Q: Which surface of the target does the binder cover? The target is a KaiC-like domain-containing protein from Desulfurococcaceae archaeon, possibly one domain of it, and the binder is a nanobody. Numbering simply runs in sequence along each chain.
Target: MRVISDLRELMEVVYGRDVVLVVISRTGVPEARVLQKTLRRIEEKSRGLVTTVMFLSEELKNDTVTISLFFKGVEVVRQDGIFGNEKKDYEALKWTISSVLNSRGVETPF
Starting nanobody: QVQLQESGGGLVQAGGSLRLSCAASGYTFSTLHMGWYRQAPGKEREFVAAILSNGITAYADSVKGRFTISRDNAKNTVYLQMNSLKPEDTAVYYCAAAYSDNVSNTYWGQGTQVTVSS

Modelled complex:
């Protein structure tokens, strides 16, 4: 799991890997810090299939945490909001990631 | 085990609207993650939208801004409001559910046909 605040660095990761899950948040949002554990678990349980990024942006004007899933450089899913609970967020993201990847012929090890 | 029944499909002109419904039974609806998927002829089934047990929504990029997923826990029903329909939206639309505390299995409805003509 990487923490990134530079858009160019984010785009390098997104274009450099097949499957990237990006959490987009303002710096200092408590729910985003809870997600760091969830992201590490997703990366571990996916056996490296899913690369995870926490993208911290000072340009955001609210505390909404957004999740974007990128497949081969293209955003394929966007979710605004999270549970703010490690287990619930993990289960919800696992479902979304698996559903999208399976629909594109990618088996998930979850 | 949850059981799902879709309705509301049909034939519509491009630019038109349809509202799909999916009634769920056999499990506590308020604890389900619900979703809509679609499958066009010759293509894999693809994610369209999801609404989590707490009302958080997620959308495929191809439908964001045009489709709205919602749920009515009192009626055990999830909806997909489809606006600004395009011929590319033609597909069988499937309701899907997962248990929010264990998403190992996805449960599917039978599907409802949506056909968008030029």
């Amino acid at each position: 799991m990487r923490v990134i605040s530079d858009l160019r660095e984010l785009m390098e990761v997104v274009y450099g890997r097949d499957v990237v899950l990006v959490v987009i948040s303002r710096t200092g949002v408590p729910e985003a810090r809870v997600l760091q554990k969830t992201l590490r678990r997703i990366e571990e349980k996916s056996r490296g299939l899913v690369t995870t990024v926490m993208f911290l942006s000072e340009e955001l004007k609210n505390d909404t945490v957004t999740i974007s899933l990128f497949f081969k450089g293209v955003e394929v899913v966007r979710q605004d909001g999270i549970f703010g609970n490690e287990k619930k967020d993990y289960e919800a993201l696992k479902w979304t990631i698996s559903s999208v990847l399976n629909s594109r012929g990618v088996e998930t090890p979850f | 085990q949850v059981q799902l029944q879709e309705s509301g499909g049909g034939l519509v002109q491009a630019g038109g609207s349809l509202r799909l419904s999916c009634a769920a039974s056999g499990y506590t609806f308020s604890t389900l993650h619900m979703g809509w998927y679609r499958q066009a002829p010759g293509k894999e089934r693809e994610f369209v939208a999801a609404i989590l047990s707490n009302g958080i929504t997620a959308y495929a990029d191809s439908v964001k801004g045009r489709f709205t997923i919602s749920r009515d826990n009192a009626k055990n029903t999830v909806y997909l409001q489809m606006n600004s329909l395009k011929p590319e939206d033609t597909a069988v639309y499937y309701c899907a559910a997962a248990y929010s505390d264990n998403v190992s299995n996805t449960y599917w409805g039978q599907g409802t046909q949506v056909t968008v003509s030029s």

A: It covers a helix face around the target's E91, A92, W95 and S99, together with a neighbouring strand, V76 to D80, and the loop G81 to F83. Everything said here about structure or binding comes from computer prediction, not from experiment. In the starting model, the binder's H33 and L52 rest against the target's F83 and A92, and H33 also meets W95. N54 contacts F83, and I56 covers Q79, G81 and I82. The binder's Y59 and D61 pair backbone to backbone with the target's R78 and V76. From CDR3, V103 contacts E91, K94 and W95, while T106 hydrogen-bonds to W95.

Q: Take G35V first. It gives a CDR1 glycine a small, greasy side chain. What happens?

A: G35V is predicted to weaken binding greatly against the starting design, which stays the current lead. G35 only grazes the target's W95, and with V35 the model no longer settles on a dependable way for the two proteins to dock. Glycine has no side chain, so there may be little room here for even a modest one.

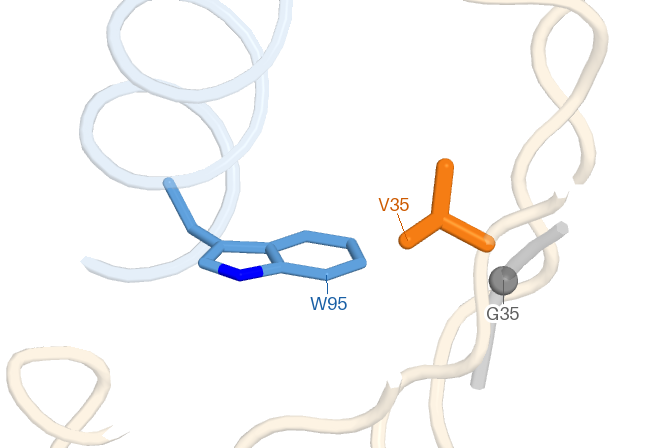
Close-up of G35V, with the old side chain in gray, the new one in orange and the target's W95 in blue. Dashes in these pictures mark polar contacts in a single prediction; only those that persist from model to model count as bonds in the text.

Q: Next door in CDR1, M34K swaps a greasy side chain for a charged one. How does it compare?

A: Predicted affinity decreases sharply with M34K, so the current lead is unchanged. M34 makes only slight contact with the target's W95, and the K34 variant has no reliable predicted docking. A likely reason is that a positive charge is poorly suited to a spot held by a nonpolar side chain.

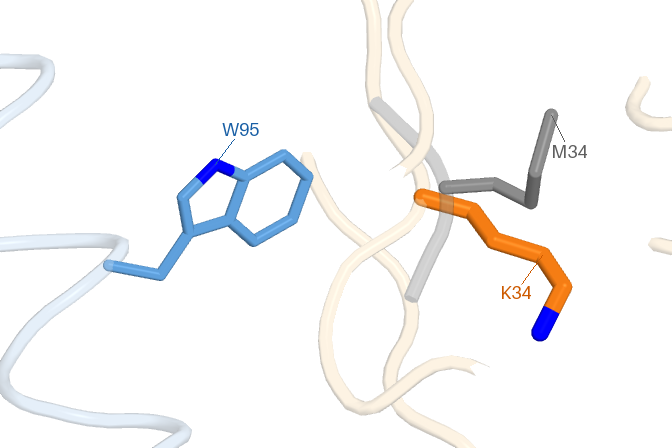
Close-up of M34K, laid onto the earlier design's predicted placement, with the target's W95.

Q: And G35R, which puts a long, charged side chain at the glycine position?

A: This variant is also predicted to diminish binding by a wide margin, and G35 stays. The glycine's light touch on the target's W95 gives way to a model with no trustworthy interface. Size may again be the problem: valine and arginine differ in charge, but both add bulk where there was none.

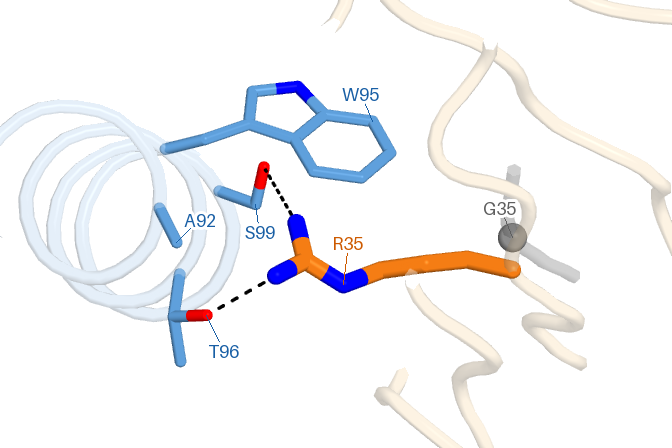
Close-up of G35R, with the target's A92, W95, T96 and S99.

Q: Moving to CDR2, what does I56V do? It trims one carbon from a greasy side chain.

A: I56V is predicted to strengthen binding, and V56 is carried forward in the new current lead. V56 covers the same target residues as I56 did: Q79, G81 and I82. Nearby, the side chain of the binder's N54 gains a hydrogen bond to the backbone of the target's I82. The slimmer valine may let this stretch sit better, though that is only an inference.

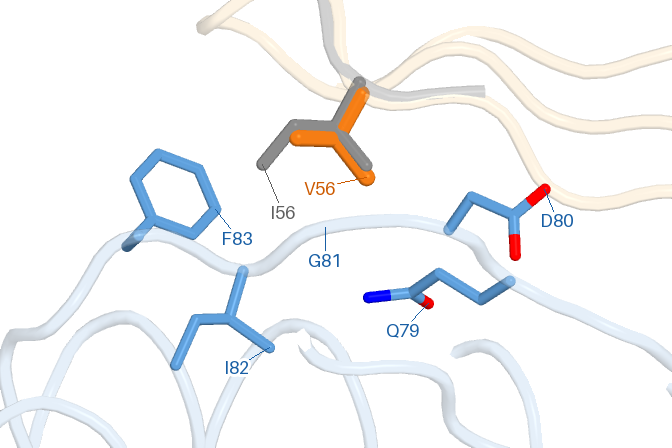
Close-up of I56V, with the target's Q79, D80, G81, I82 and F83.

Q: H33F replaces a CDR1 histidine with a larger, fully nonpolar ring. What is the result?

A: A large drop in predicted affinity, so H33 remains. In the current lead, H33 rests against the target's F83, A92 and W95. With F33, the prediction offers no dependable interface. The new ring suits greasy neighbours in principle, so its extra size or the loss of histidine's polarity may be to blame.

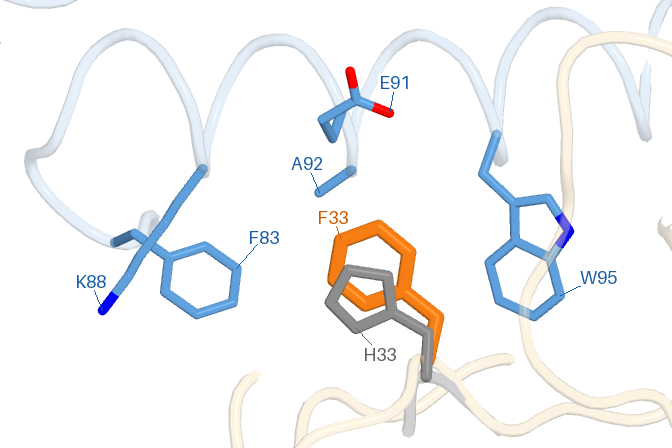
Close-up of H33F, laid onto the earlier design's predicted placement, with the target's F83, K88, E91, A92 and W95.

Q: What about M34L, which keeps position 34 greasy?

A: M34L leaves predicted affinity about where it was, and the current lead keeps M34. Both side chains only brush the target's W95. Elsewhere, the binder's R45 gains a backbone hydrogen bond to S103 and K64 a salt bridge with D80, but N54 loses its bond to I82 and D61 its packing against V76. Taken with M34K, this suggests that position 34 accepts a nonpolar side chain more readily than a charged one.

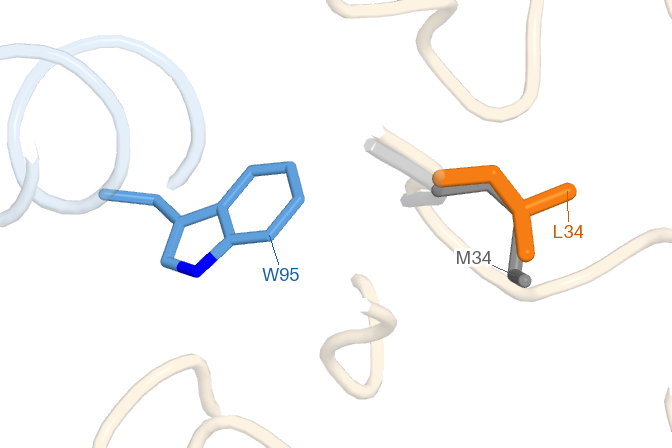
Close-up of M34L, with the target's W95.

Q: In CDR2, N54M trades a polar amide for a flexible, greasy side chain. Does it compete?

A: No, N54M is predicted to weaken binding greatly, and N54 stays. The asparagine hydrogen-bonds to the backbone of the target's I82 and packs against F83. M54 cannot replace that side-chain hydrogen bond, and the model loses any convincing docking. The missing bond may contribute, but M34L lost it too at little predicted cost, so it is unlikely to be the whole story.

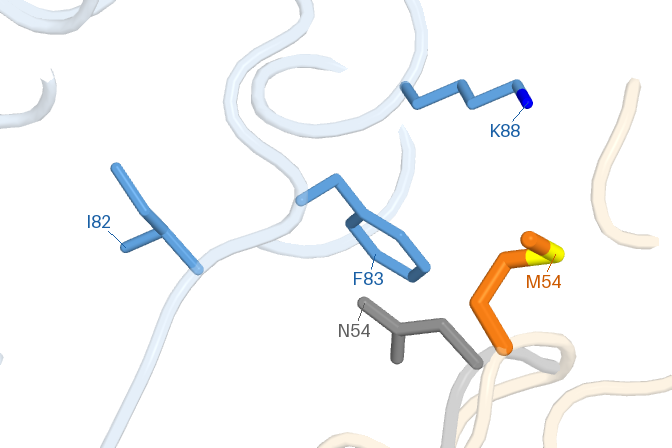
Close-up of N54M, with the target's I82, F83 and K88.

Q: S53A, also in CDR2, removes a hydroxyl. What follows?

A: Predicted affinity decreases, though not drastically, and S53 is kept. Serine and alanine both lie at the margin of the target's F83, and no listed contact changes. The contacts therefore don't explain the result; the lost hydroxyl is one possible cause.

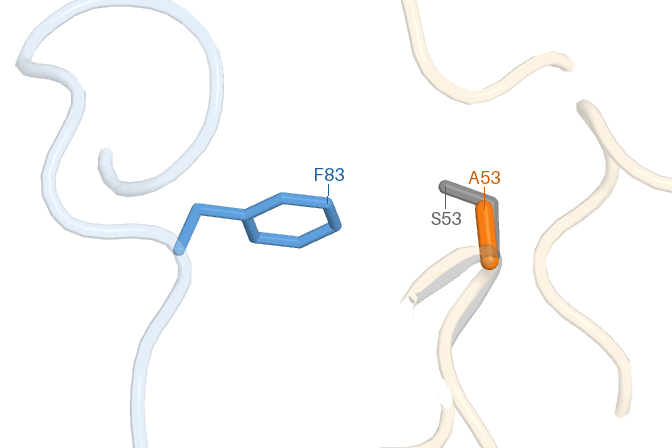
Close-up of S53A, with the target's F83.

Q: H33Y offers a ring with a hydroxyl in place of the CDR1 histidine. Is that different from H33F?

A: Not in outcome: H33Y is predicted to diminish binding severely, and H33 stays in the current lead. The histidine's contacts with the target's F83, A92 and W95 have no reliable counterpart in the Y33 model. Since tyrosine brings back some polarity and still fares badly, the larger size of both rings is the simpler explanation.

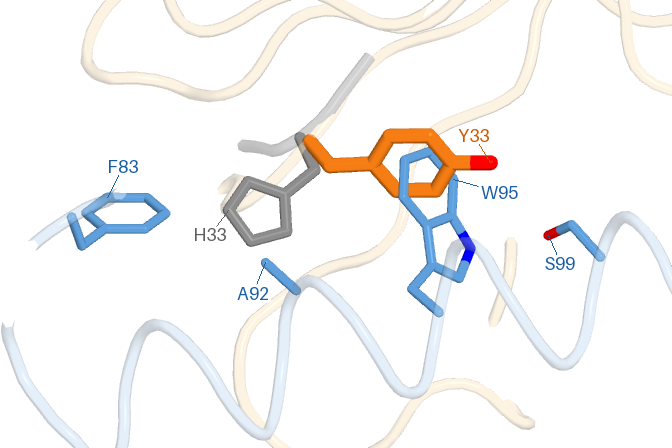
Close-up of H33Y, laid onto the earlier design's predicted placement, with the target's F83, A92, W95 and S99.

Q: S53T keeps the hydroxyl and adds a methyl group. Where does that lead?

A: S53T is predicted to boost binding, and T53 joins V56 in the new current lead. Like serine, T53 only skims the target's F83. Away from the change, the binder's K64 forms a salt bridge with the target's D80. With S53A in mind, a hydroxyl seems useful here, and the small extra bulk seems welcome.

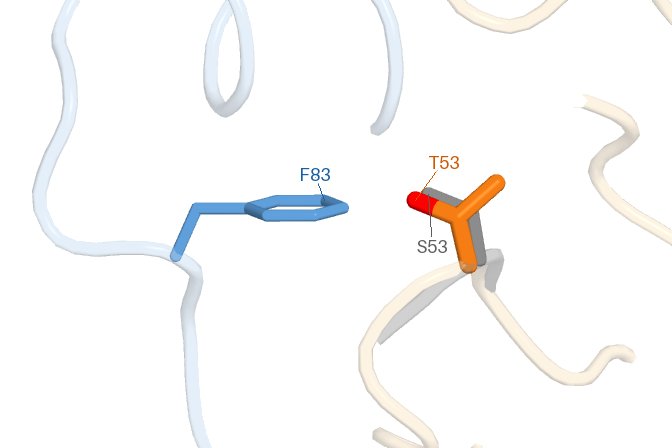
Close-up of S53T, with the target's F83.

Q: Now V56I, which restores the original isoleucine, this time beside T53. What changes?

A: Predicted affinity decreases, so V56 stays. I56 covers the same target residues, Q79, G81 and I82, but N54 loses its hydrogen bond to the backbone of I82, while the binder's R45 gains a backbone hydrogen bond to S103. This mirrors I56V, and fits the idea that the slimmer side chain suits this spot better.

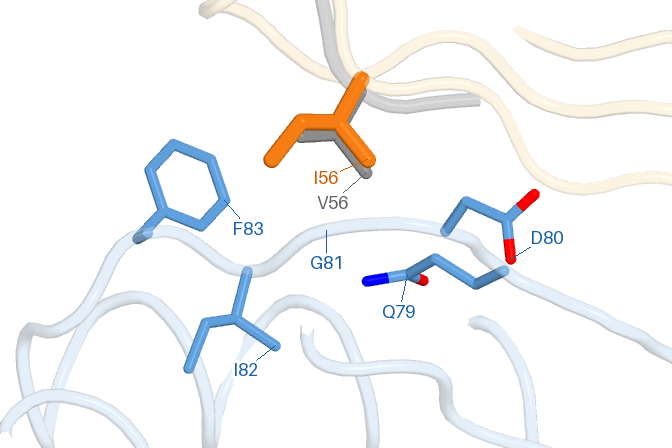
Close-up of V56I, with the target's Q79, D80, G81, I82 and F83.

Q: N54R puts a long, positive side chain in CDR2. How does it fare?

A: N54R is predicted to weaken binding by a large margin, leaving N54 in place. R54 still packs against the target's F83 but gives up the bond to the backbone of I82, and it brings a positive charge near the target's K88. The binder's L52 shifts from A92 to W95, and V56 loses I82, while R45 and T57 gain backbone hydrogen bonds to S103 and D80. Repulsion between like charges probably contributes.

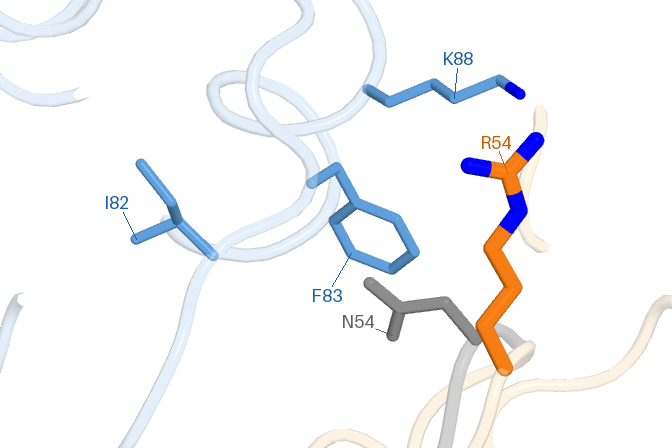
Close-up of N54R, with the target's I82, F83 and K88.

Q: T57R also introduces a positive charge in CDR2. Is the effect similar?

A: Here predicted affinity hardly moves, and the current lead keeps T57. Threonine and arginine alike lie only at the fringe of the target's R78, Q79 and D80. With so little contact, the added charge has little visible effect either way.

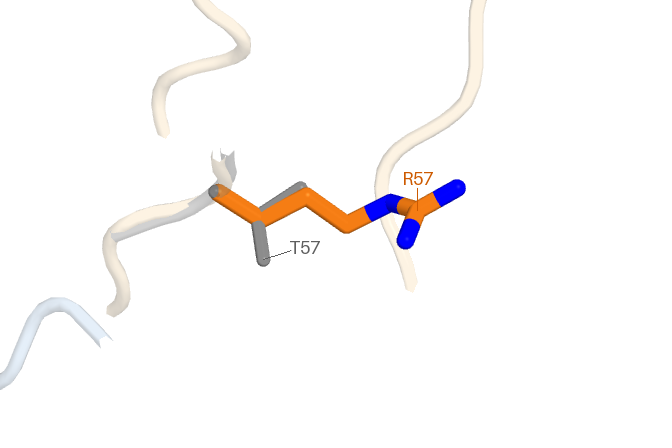
Close-up of T57R, where no target residue is close enough to be drawn.

Q: L52F swaps a greasy CDR2 side chain for an aromatic one. What does it do?

A: L52F is predicted to strengthen binding, and F52 is carried forward with T53 and V56 as the new current lead. F52 packs against the same target residues as leucine did, F83 and A92, and the binder's E44 gains contact with S103. A broader aromatic surface may suit the target's F83 better.

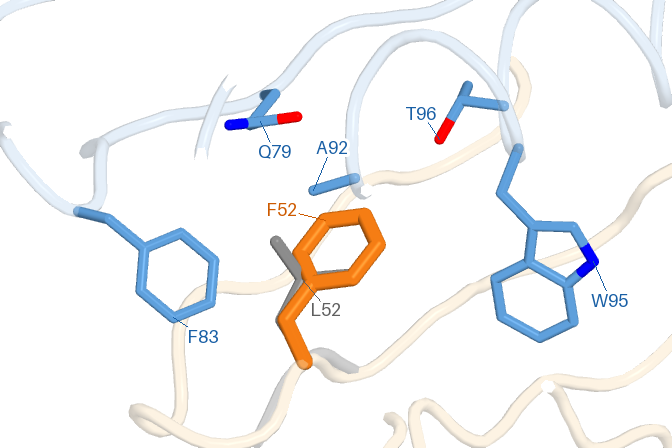
Close-up of L52F, with the target's Q79, F83, A92, W95 and T96.

Q: In CDR3, T106I gives up a hydroxyl for a greasy side chain. And then?

A: T106I is predicted to diminish binding, so T106 remains. Threonine hydrogen-bonds to the target's W95; I106 packs against that residue instead. The binder's Y37 picks up a hydrogen bond to W95, but V103 no longer packs on K94. Greasy contact apparently does not make up for the lost polar one.

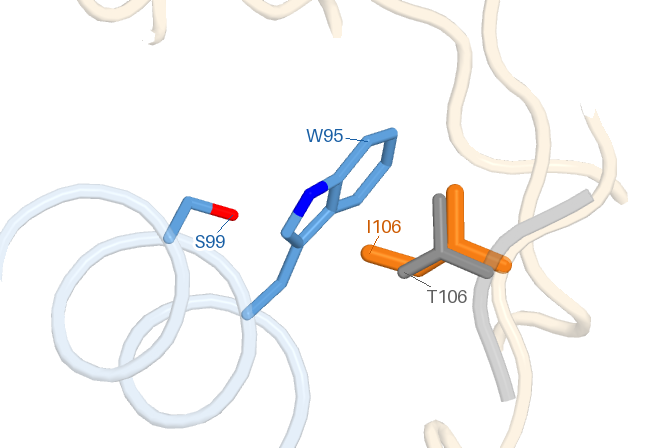
Close-up of T106I, with the target's W95 and S99.

Q: T57S makes the smallest of trims in CDR2. Any effect?

A: Predicted affinity is essentially unchanged, and T57 stays. Serine keeps the hydroxyl and the same faint contact with the target's R78, Q79 and D80. Together with T57R, this points to a tolerant position.

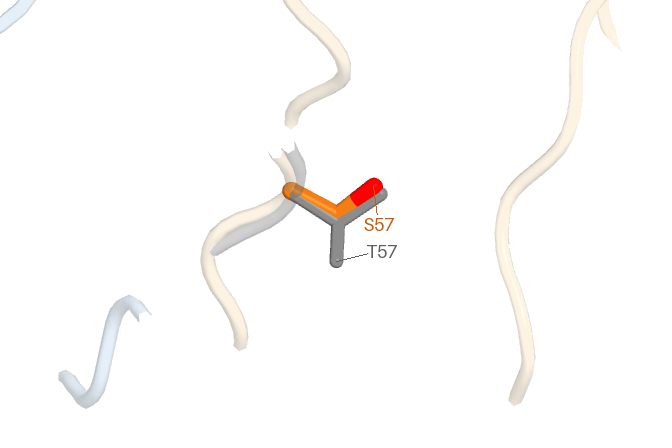
Close-up of T57S, where no target residue is close enough to be drawn.

Q: F52A cuts the CDR2 aromatic back to a methyl group. What is the cost?

A: A heavy one: F52A is predicted to weaken binding greatly, and F52 stays. A52 still touches the target's F83 but loses A92. N54's bond to the backbone of I82 goes too, as does D61's packing against V76. Alanine is probably too small to fill the space.

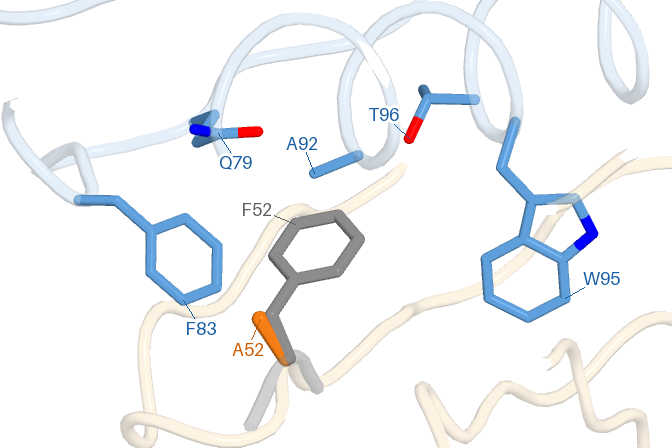
Close-up of F52A, with the target's Q79, F83, A92, W95 and T96.

Q: S104E places a negative charge in CDR3, near the target's K94. Does it help?

A: S104E has about the same predicted affinity as the current lead, which keeps S104. Both side chains make only glancing contact with K94. Opposite charges could attract, but no salt bridge appears in the model.

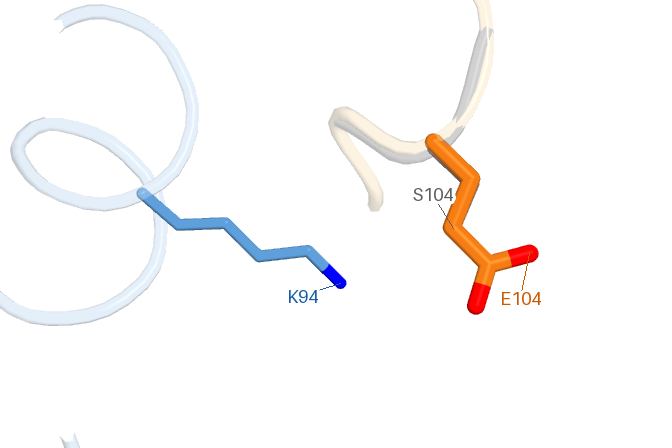
Close-up of S104E, with the target's K94.

Q: And V103P, which puts a rigid proline in CDR3?

A: V103P is predicted to diminish binding by a wide margin, so V103 stays. Valine packs on the target's E91, K94 and W95, and its backbone hydrogen-bonds to E91. P103 keeps E91 and W95 but loses K94 and that bond. At a distance, D61 loses its backbone pairing and packing with V76, while E44 and F52 gain contacts with R104 and W95. Proline's restricted backbone, with less capacity to hydrogen-bond, is a likely cause.

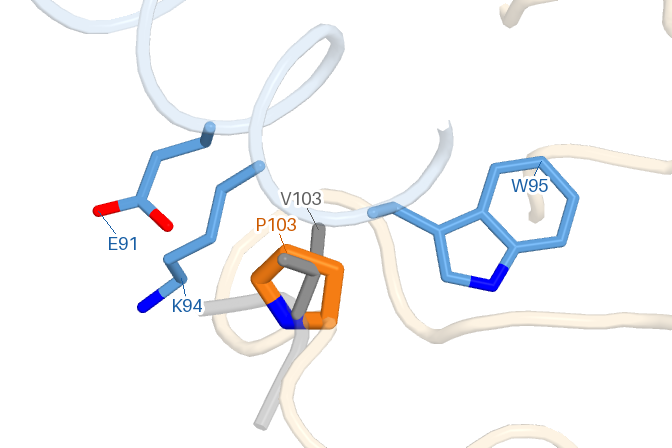
Close-up of V103P, with the target's E91, K94 and W95.

Q: Which design comes out on top overall?

A: The one carrying L52F/S53T/I56V, which is predicted to bind far more strongly than the starting nanobody.
Final nanobody: QVQLQESGGGLVQAGGSLRLSCAASGYTFSTLHMGWYRQAPGKEREFVAAIFTNGVTAYADSVKGRFTISRDNAKNTVYLQMNSLKPEDTAVYYCAAAYSDNVSNTYWGQGTQVTVSS

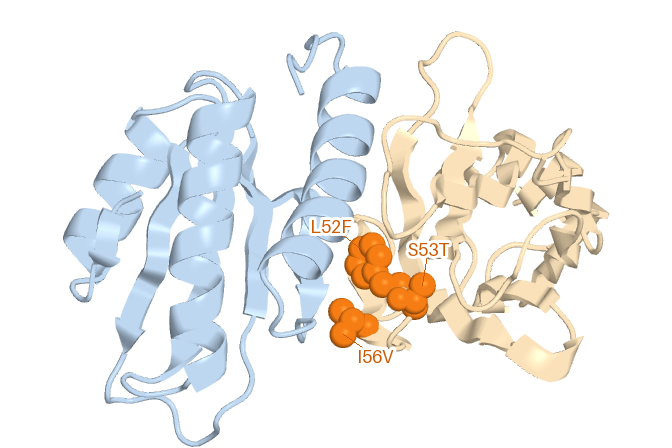
The whole final complex, with the target in pale blue, the binder in pale orange and the side chains that differ from the start as orange spheres.

Q: So what does this target want from a binder?

A: The predictions favor a broad, greasy side chain at binder position 52, facing the target's F83 and A92: phenylalanine over leucine, with alanine far too small. Beside it, they favor threonine over serine and serine over alanine at 53, and valine over isoleucine at 56, against Q79, G81 and I82. At 54, asparagine does much better than methionine or arginine, and a positive charge near K88 looks unwise.

In CDR1, the predictions favor keeping H33 rather than a larger ring, a nonpolar residue at 34, and glycine at 35, where both side chains tried are costly. In CDR3, they favor valine at 103, with its backbone bond to E91, over proline, and a threonine at 106 that can hydrogen-bond to W95. Positions 57 and 104 tolerate the changes tried, so they offer little leverage. Above all, avoid bulk in the tight CDR1 positions and gaps opposite F83 and A92. Whether any of these designs truly binds remains unknown.